# Reshaping an antibody Fv against a sulfur carrier protein

The starting design was an antibody Fv modelled against a sulfur carrier protein from Sulfobacillus thermosulfidooxidans.

Target: MRLIINGEPRDLPNVRTVKEMLDVLGVDHQTVAVMVNGEIIGRTDFDQAQVQESHTVEIVRFVGGG

Starting design: VH: EVQLVQSGAEVKKPGESLKISCKGSGYTFTDSAVGWVRQMPGKGLEWMGIIFPEQGATRYSPSFQGQVTISADKSISTAYLQWSSLKASDTAMYYCARRKVGKDKRMFWGQGTLVTVSS VL: DIQMTQSPSSLSASVGDRVTITCRASQSVINALNWYQQKPGKAPKLLIYAASTLQSGVPSRFSGSGSGTDFTLTISSLQPEDFATYYCQQIYDFIFTFGQGTKVEVK

Structure prediction before any mutation:
């Protein structure tokens, strides 16, 4: 599956949910905010919120910030 | 009813520090993001950055990275914008704006805080 | 970050005119675009969100259209209270950039 993550194309296998995406990226889901196609995904929804081919994902804390 | 109430107007001199506040009510503070917007006199709106109070995660617009600090105190539902050393060019109106986590794309705005920096 | 180019920067119009303001994103923002009205000394007022959804309490003469990169705010018949500055804002990434603004002035 190809996603656009923080402006960069990424190929991720076996990813269906935001939680699975964060796990593959090695990102602690408790420390980040996530947006998919302009929708802010709440942490309690990470397990169920889906990502799809060519979706745009923004992750805060993955690229820095305070 | 969603309300964002900002701290009062400030008159400062160059080199002084400042921390202005934005207190939210009528919603779950940690179920939202809070951003800051600058408007210099007679100019347009400029997005400065955003904080997610639940995680403490922040993102700054490039021109404001390293120029200001955005923070939040969850216990009092308050976001902050802070300068360590003000410049005359920091003279502007500053708004906070809130967006709910989820699909809702609406932004709710504070009333603004006028910051005047002059010798 | 996503740049928003708003056009025109100013226009002169008379009461009753149809006014059209455009906003172009440097990349697709799908429908993650808001329109605001701002009068001097006041916070921006949300008019349209999600490209085309009218905010509660906003008159039906305001409408928004477009998706992807090209967006339009339309005032079907300008009223005296509509002389103001209008901004688009994208909220597709975490840097919620504004257009430069469009000042609508009395002709």
């Amino acid at each position: 599956m190809r996603l656009i993550i923080n402006g960069e194309p990424r190929d991720l296998p076996n990813v269906r949910t935001v939680k699975e995406m964060l796990d593959v990226l090695g990102v602690d889901h408790q420390t980040v905010a996530v947006m998919v196609n302009g929708e802010i995904i709440g942490r309690t929804d990470f397990d169920q919120a889906q990502v799809q081919e060519s979706h745009t994902v923004e992750i805060v804390r993955f690229v820095g910030g305070g | 009813e969603v309300q964002l109430v900002q701290s009062g107007a400030e008159v400062k001199k160059p080199g002084e520090s400042l921390k202005i506040s934005c207190k939210g009510s009528g919603y779950t503070f940690t179920d939202s993001a809070v951003g800051w917007v600058r408007q210099m006199p007679g100019k347009g709106l400029e997005w400065m950055g955003i904080i997610f109070p639940e995680q403490g995660a922040t993102r700054y617009s490039p021109s404001f990275q390293g120029q200001v600090t955005i923070s939040a105190d969850k216990s009092i539902s308050t976001a902050y914008l802070q300068w360590s050393s003000l410049k005359a060019s920091d003279t502007a109106m500053y708004y906070c704006a809130r967006r709910k986590v989820g699909k809702d794309k609406r932004m709710f705005w504070g009333q603004g805080t006028l910051v005047t920096v002059s010798s | 970050d996503i740049q928003m180019t708003q056009s025109p920067s100013s226009l002169s119009a008379s009461v009753g005119d149809r006014v059209t303001i455009t906003c172009r994103a440097s990349q697709s923002v799908i429908n993650a675009l808001n329109w605001y009205q701002q009068k001097p000394g006041k916070a921006p007022k949300l008019l349209i969100y999600a490209a085309s959804t009218l905010q509660s309490g906003v008159p039906s003469r305001f409408s928004g259209s477009g998706s992807g990169t090209d967006f339009t705010l339309t005032i079907s018949s300008l009223q005296p209270e509509d002389f103001a500055t209008y901004y688009c804002q994208q909220i597709y990434d975490f840097i919620f950039t504004f257009g430069q603004g469009t000042k609508v002035e009395v002709k």

Numbering is sequential along each chain. HC and LC mark the antibody's heavy and light chains; unprefixed residues are the target's. CDR-H2 lay across Ala33, Arg43 and Val60, CDR-H3 followed the Gly38–Ile40 loop, and the light chain covered Met35, Asn37, Thr56 and Glu58.

All structures and binding effects were predicted computationally, with nothing measured experimentally. Each candidate was built from and compared with the template, the best design so far.

## 1. HC p.Glu54Trp and HC p.Arg59Met

In CDR-H2, HC Glu54 formed a salt bridge with Arg43, and HC Arg59 touched Val60. Predicted affinity was lower with these swaps. Both replacements still touched those partners, but tryptophan cannot pair with a charge as glutamate does, a plausible cost.

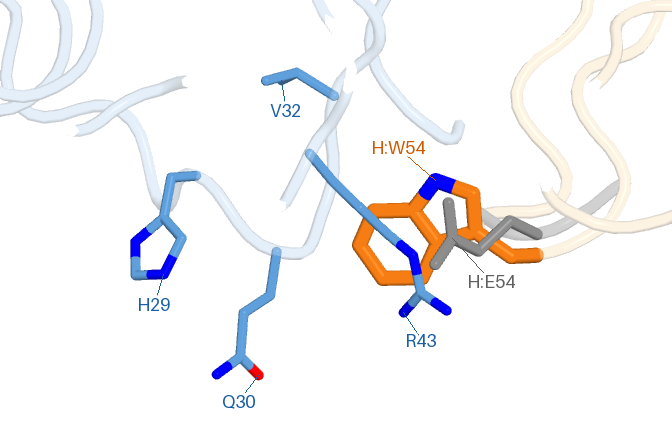
HC p.Glu54Trp near Arg43, with the old side chain gray, the new one orange and target residues blue. In every panel, a dashed line is a polar contact in that particular model; some don't hold up in repeat predictions, and the text doesn't count them.

## 2. HC p.Gly102Asp and LC p.Phe94Leu

HC Gly102 in CDR-H3 shared a backbone hydrogen bond with Ile40, while LC Phe94 in CDR-L3 covered Ala33, Val34, Met35, Ile40, Glu58 and Val60. This candidate had much lower predicted affinity. The backbone bond survived, but leucine reached only Met35, Glu58 and Val60. Reduced packing without a polar replacement, or an acid placed near Glu39, could have been responsible.

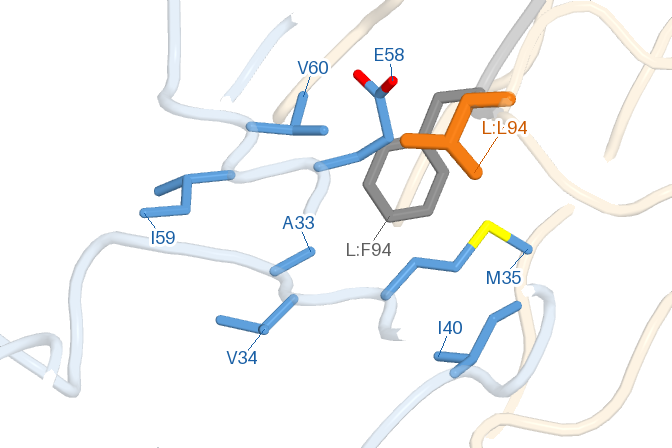
LC p.Phe94Leu among Ala33, Met35, Ile40, Glu58 and Val60.

## 3. HC p.Phe52Tyr and LC p.Tyr92Val

HC Phe52 in CDR-H2 rested on Ala33 and Ile40; LC Tyr92 in CDR-L3 hydrogen-bonded to Asn37 and Thr56. Together the swaps lowered predicted affinity. The new tyrosine lost Ile40, and valine, lacking a hydroxyl, touched its partners without bonding to them. Either loss may have mattered.

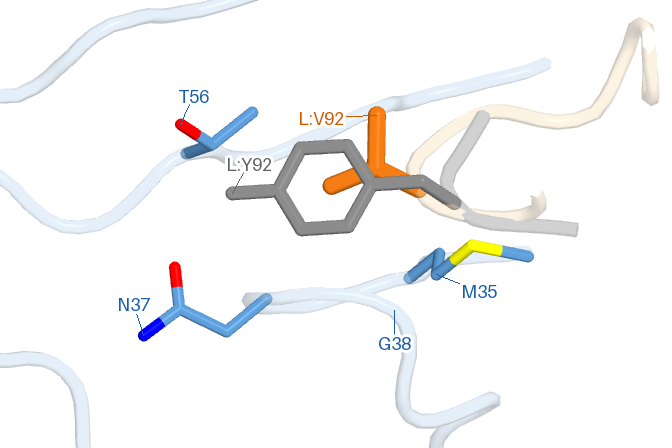
LC p.Tyr92Val beside Asn37 and Thr56.

## 4. HC p.Glu54Tyr and LC p.Phe96Ile

These swaps replaced the salt-bridge partner of Arg43 and a CDR-L3 ring lying against Met35. Predicted affinity again came out lower. Tyrosine touched Arg43 without the charge pairing, and the shorter isoleucine made no lasting contact, so the cost could have come from either site.

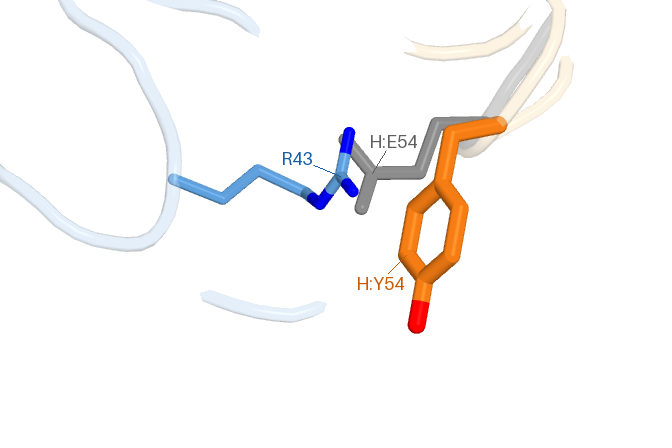
HC p.Glu54Tyr next to Arg43.

## 5. HC p.Gly56Tyr and LC p.Phe94Arg

HC Gly56 in CDR-H2 had no stable contact, whereas LC Phe94 covered the largely hydrophobic patch around Met35. Predicted affinity was higher, and this candidate became the template.

Arginine gave up much of that patch but hydrogen-bonded to Asn6 and formed a salt bridge with Glu58. Tyrosine only grazed Phe62, while nearby HC Thr58 gained hydrogen bonds to the backbone of Arg61 and Val63. These polar contacts probably helped, though neither swap could be credited alone.

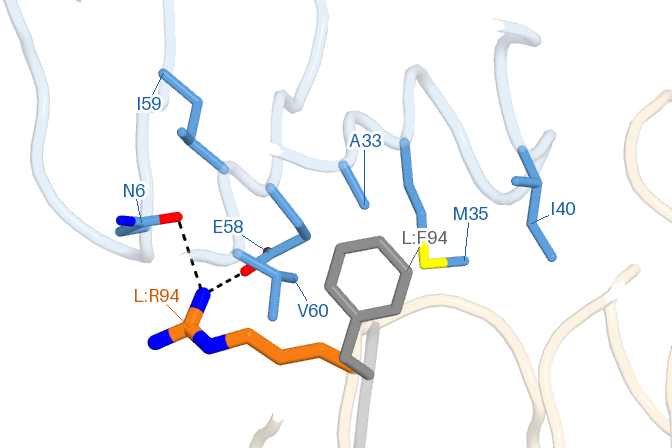
LC p.Phe94Arg with Asn6, Met35, Glu58 and Val60.

## 6. HC p.Thr58Asp and LC p.Asp93Glu

HC Thr58 in CDR-H2 held the target's C-terminal tail at Arg61 and Val63, and LC Asp93 in CDR-L3 touched Glu58. The pair gave higher predicted affinity and was carried forward.

Aspartate kept both bonds, added one to the Gly64 backbone and packed against Phe62 and Val63. Framework contacts with the tail shifted from Gly66 toward Gly64. Glutamate sat near the like-charged Glu58, making the better-held tail the likelier explanation.

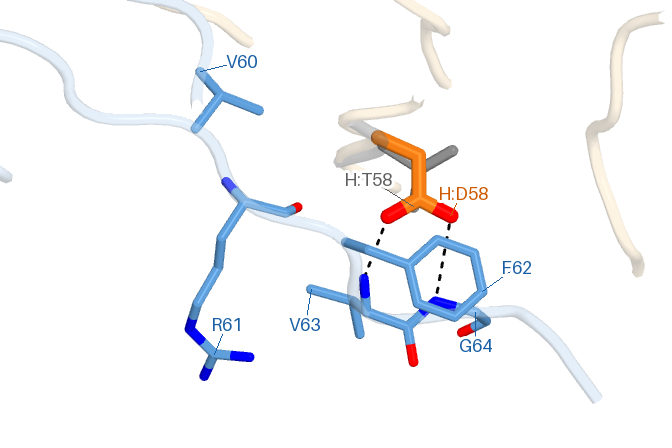
HC p.Thr58Asp along the tail from Arg61 to Gly64.

## 7. HC p.Arg99Gln and HC p.Lys103Pro

In CDR-H3, HC Arg99 hydrogen-bonded to the Gly38 backbone and leaned on Ile40, while HC Lys103 touched Glu39. Predicted affinity was far lower, and no reliable binding mode emerged. Removing two positive charges near Glu39, or constraining the loop with proline, might explain this.

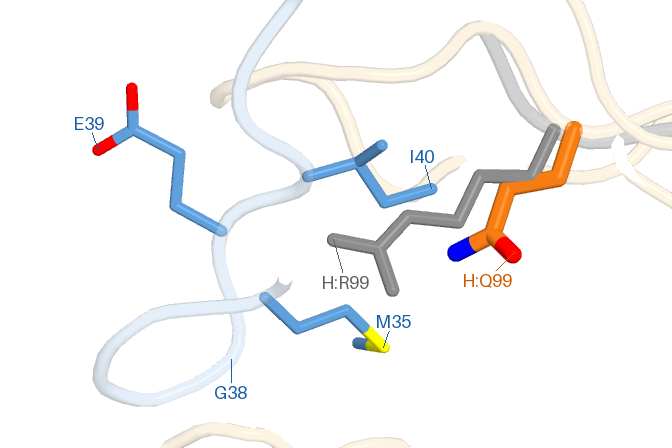
HC p.Arg99Gln overlaid on the template's pose near Gly38 and Ile40.

## 8. HC p.Asp58Trp

HC Asp58 made hydrogen bonds to the backbone of Arg61, Val63 and Gly64. This single swap left predicted affinity much lower. Tryptophan touched only Phe62, and neighbouring HC Tyr60 lost Gly64 and Gly65. The large double ring apparently displaced the tail without replacing any of those bonds.

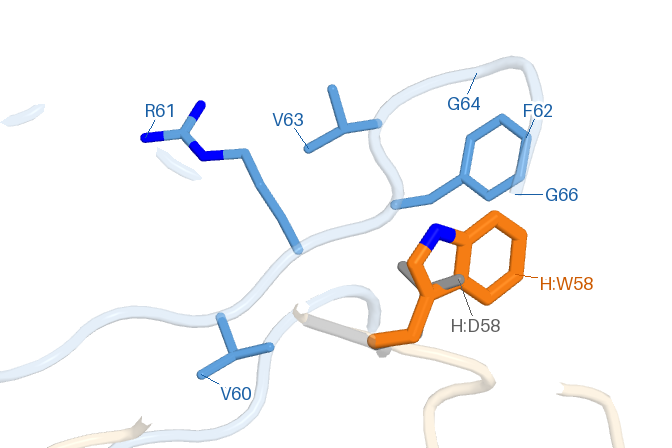
HC p.Asp58Trp beside Arg61, Phe62, Val63 and Gly64.

## 9. HC p.Arg99Tyr and LC p.Ile30His

HC Arg99 engaged Gly38 and Ile40, and LC Ile30 in CDR-L1 rested against Asn37. A much lower predicted affinity followed. Tyrosine kept Ile40 but lost the Gly38 hydrogen bond, and histidine found no consistent partner. Both candidates lacking this arginine fared badly, suggesting that it mattered, although each carried another swap.

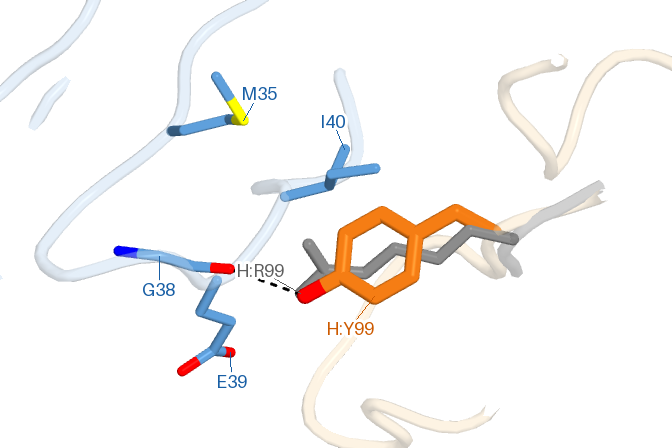
HC p.Arg99Tyr by Gly38, Glu39 and Ile40.

## 10. HC p.Asp58Tyr and LC p.Arg94Val

HC Asp58 held the tail, while LC Arg94 bonded to Asn6 and Glu58. Predicted affinity was essentially unchanged, and the template stayed.

Tyrosine retained the Val63 hydrogen bond and packed against Phe62, Val63 and Gly66, unlike the more detached tryptophan. Valine touched Met35, Glu58 and Val60, and HC Arg59 took over the Glu58 salt bridge. Gains and losses may have cancelled.

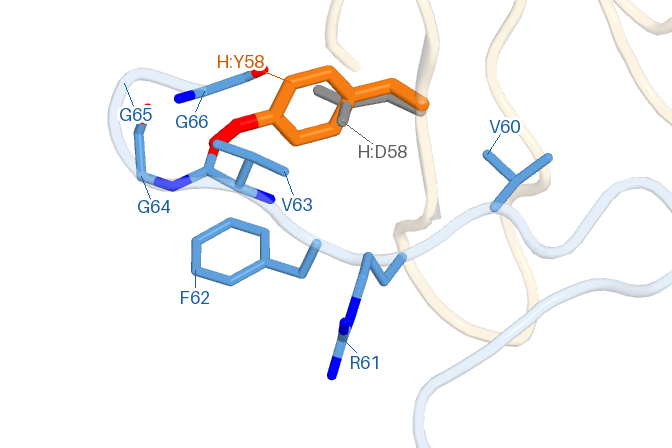
HC p.Asp58Tyr along the tail from Arg61 to Gly66.

## 11. HC p.Asp58Asn and LC p.Ile30Tyr

One swap neutralized the tail-binding aspartate; the other replaced the isoleucine against Asn37. The model gave a lower affinity. Asparagine kept the Arg61 and Val63 bonds but lost Gly64 and Phe62, and tyrosine made no sustained contact. Either change could have loosened the interface.

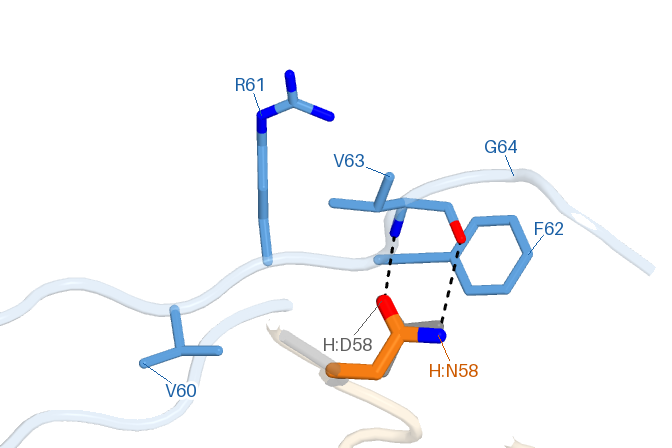
HC p.Asp58Asn near Arg61, Val63 and Gly64.

## 12. HC p.Phe52Trp

In this template, HC Phe52 nestled among Ala33, Ile40 and Val60. With tryptophan, predicted affinity was far lower and the complex could not be modelled confidently. The site was probably too tight for the larger ring.

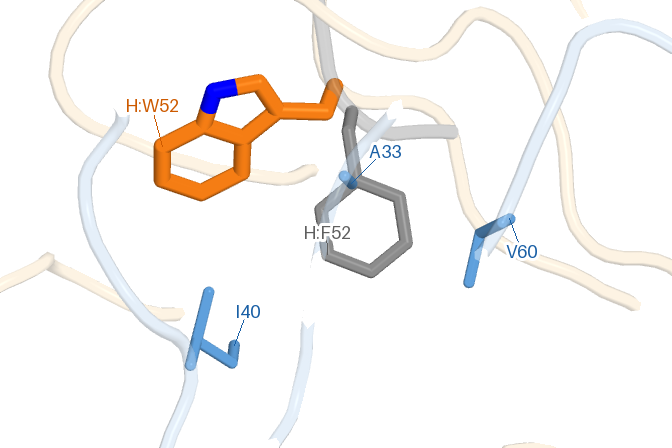
HC p.Phe52Trp superimposed on the template's pose among Ala33, Ile40 and Val60.

## 13. LC p.Arg94Ser

LC Arg94 contacted Asn6 and Val60 and formed a salt bridge with Glu58. Serine alone produced higher predicted affinity, making this the new template.

It hydrogen-bonded to Glu58 through both backbone and side chain. HC Arg59 gained a salt bridge with that acid, and LC Glu93 stopped packing against it. As with valine, a small residue seemed to make room for the heavy-chain arginine, but serine added bonds of its own.

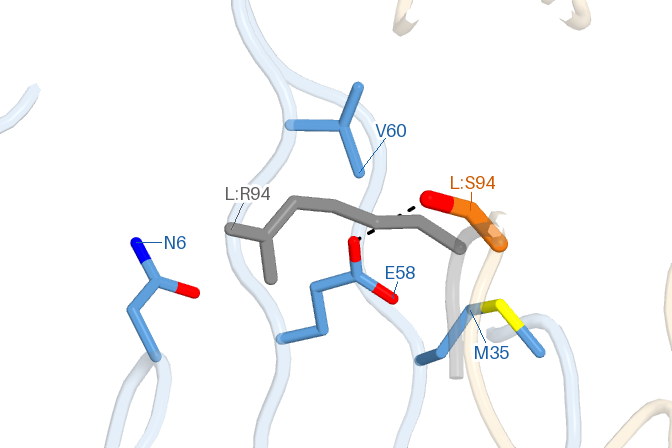
LC p.Arg94Ser with Asn6, Glu58 and Val60.

## 14. HC p.Glu54Trp and HC p.Gly102Trp

HC Glu54 paired with Arg43, and HC Gly102 bonded to the Ile40 backbone. Predicted affinity ended up much lower. The antibody shifted: HC Trp54 moved to Ala33, and HC Gln55 lost Val32 and Ala33. HC Trp102 kept the backbone bond and reached Ile41, Asp45, Gln48 and Ala49, but this extra surface apparently could not offset the disruption.

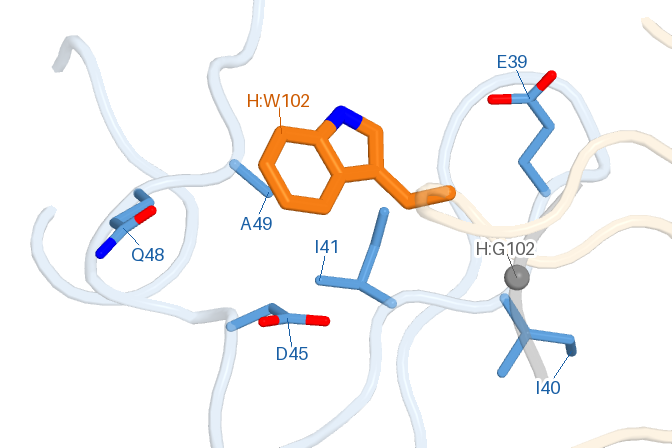
HC p.Gly102Trp near Ile40, Ile41, Asp45, Gln48 and Ala49.

## 15. HC p.Gly102Gln

Here the glycine bonded to Ile40 was replaced on its own. Predicted affinity was lower. The backbone bond persisted and no contact was added, so the contacts did not explain the result. Glycine may allow a loop shape that side chains disfavor, consistent with the aspartate and tryptophan candidates.

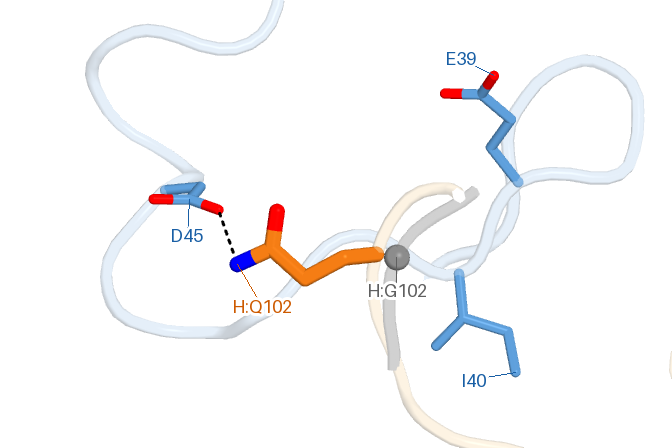
HC p.Gly102Gln beside Glu39 and Ile40.

## 16. HC p.Phe52Trp and LC p.Ser94Asn

HC Phe52 sat against Ala33, Ile40 and Val60, and LC Ser94 hydrogen-bonded to Glu58. This combination had far lower predicted affinity, with no dependable pose. The tryptophan had done the same alone, so little could be learned about asparagine.

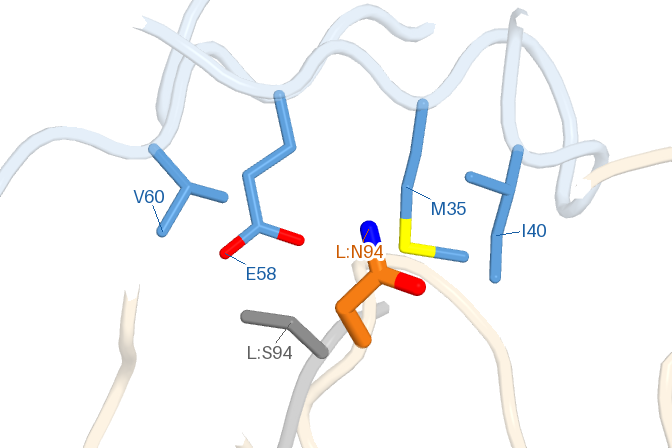
LC p.Ser94Asn placed on the template's pose near Met35, Glu58 and Val60.

## The final design and what the target wants

Candidate 13 was the best overall, carrying HC p.Gly56Tyr, HC p.Thr58Asp, LC p.Asp93Glu and LC p.Phe94Ser relative to the start. Its interface was confidently modelled, and its predicted affinity was far higher than the starting design's.

Final design: VH: EVQLVQSGAEVKKPGESLKISCKGSGYTFTDSAVGWVRQMPGKGLEWMGIIFPEQYADRYSPSFQGQVTISADKSISTAYLQWSSLKASDTAMYYCARRKVGKDKRMFWGQGTLVTVSS VL: DIQMTQSPSSLSASVGDRVTITCRASQSVINALNWYQQKPGKAPKLLIYAASTLQSGVPSRFSGSGSGTDFTLTISSLQPEDFATYYCQQIYESIFTFGQGTKVEVK

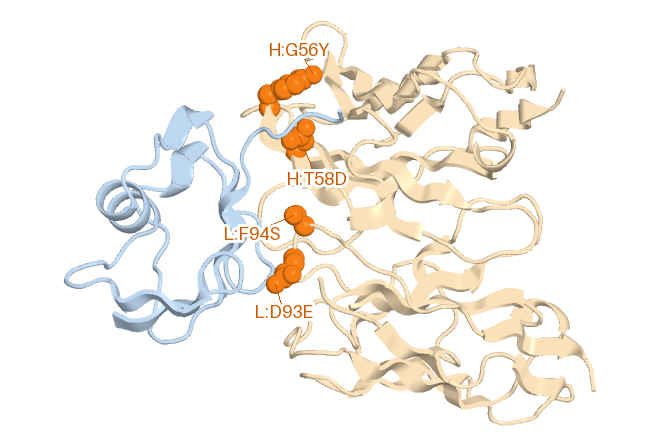
The final complex, with the target pale blue, the antibody pale orange and side chains differing from the start as orange spheres.

The predictions favored a snug hydrophobic contact surrounded by hydrogen bonds and charge pairs. Single swaps gave the clearest support: phenylalanine at HC 52 against Ala33, Ile40 and Val60; glycine at HC 102 beside the Ile40 backbone; and small, polar serine at LC 94, sharing Glu58 with HC Arg59. At HC 58, they favored a residue that bonds to the tail backbone, such as aspartate, with tyrosine tolerated in one combination.

Paired swaps suggested, less firmly, keeping HC Glu54 for Arg43, HC Arg99 for Gly38, LC Tyr92 for Asn37 and Thr56, LC Ile30 for Asn37, and LC Phe96 for Met35. The predictions disfavored tryptophan at HC 52 or HC 58, added side chains at HC 102, and trading the Arg43 salt bridge for aromatic bulk.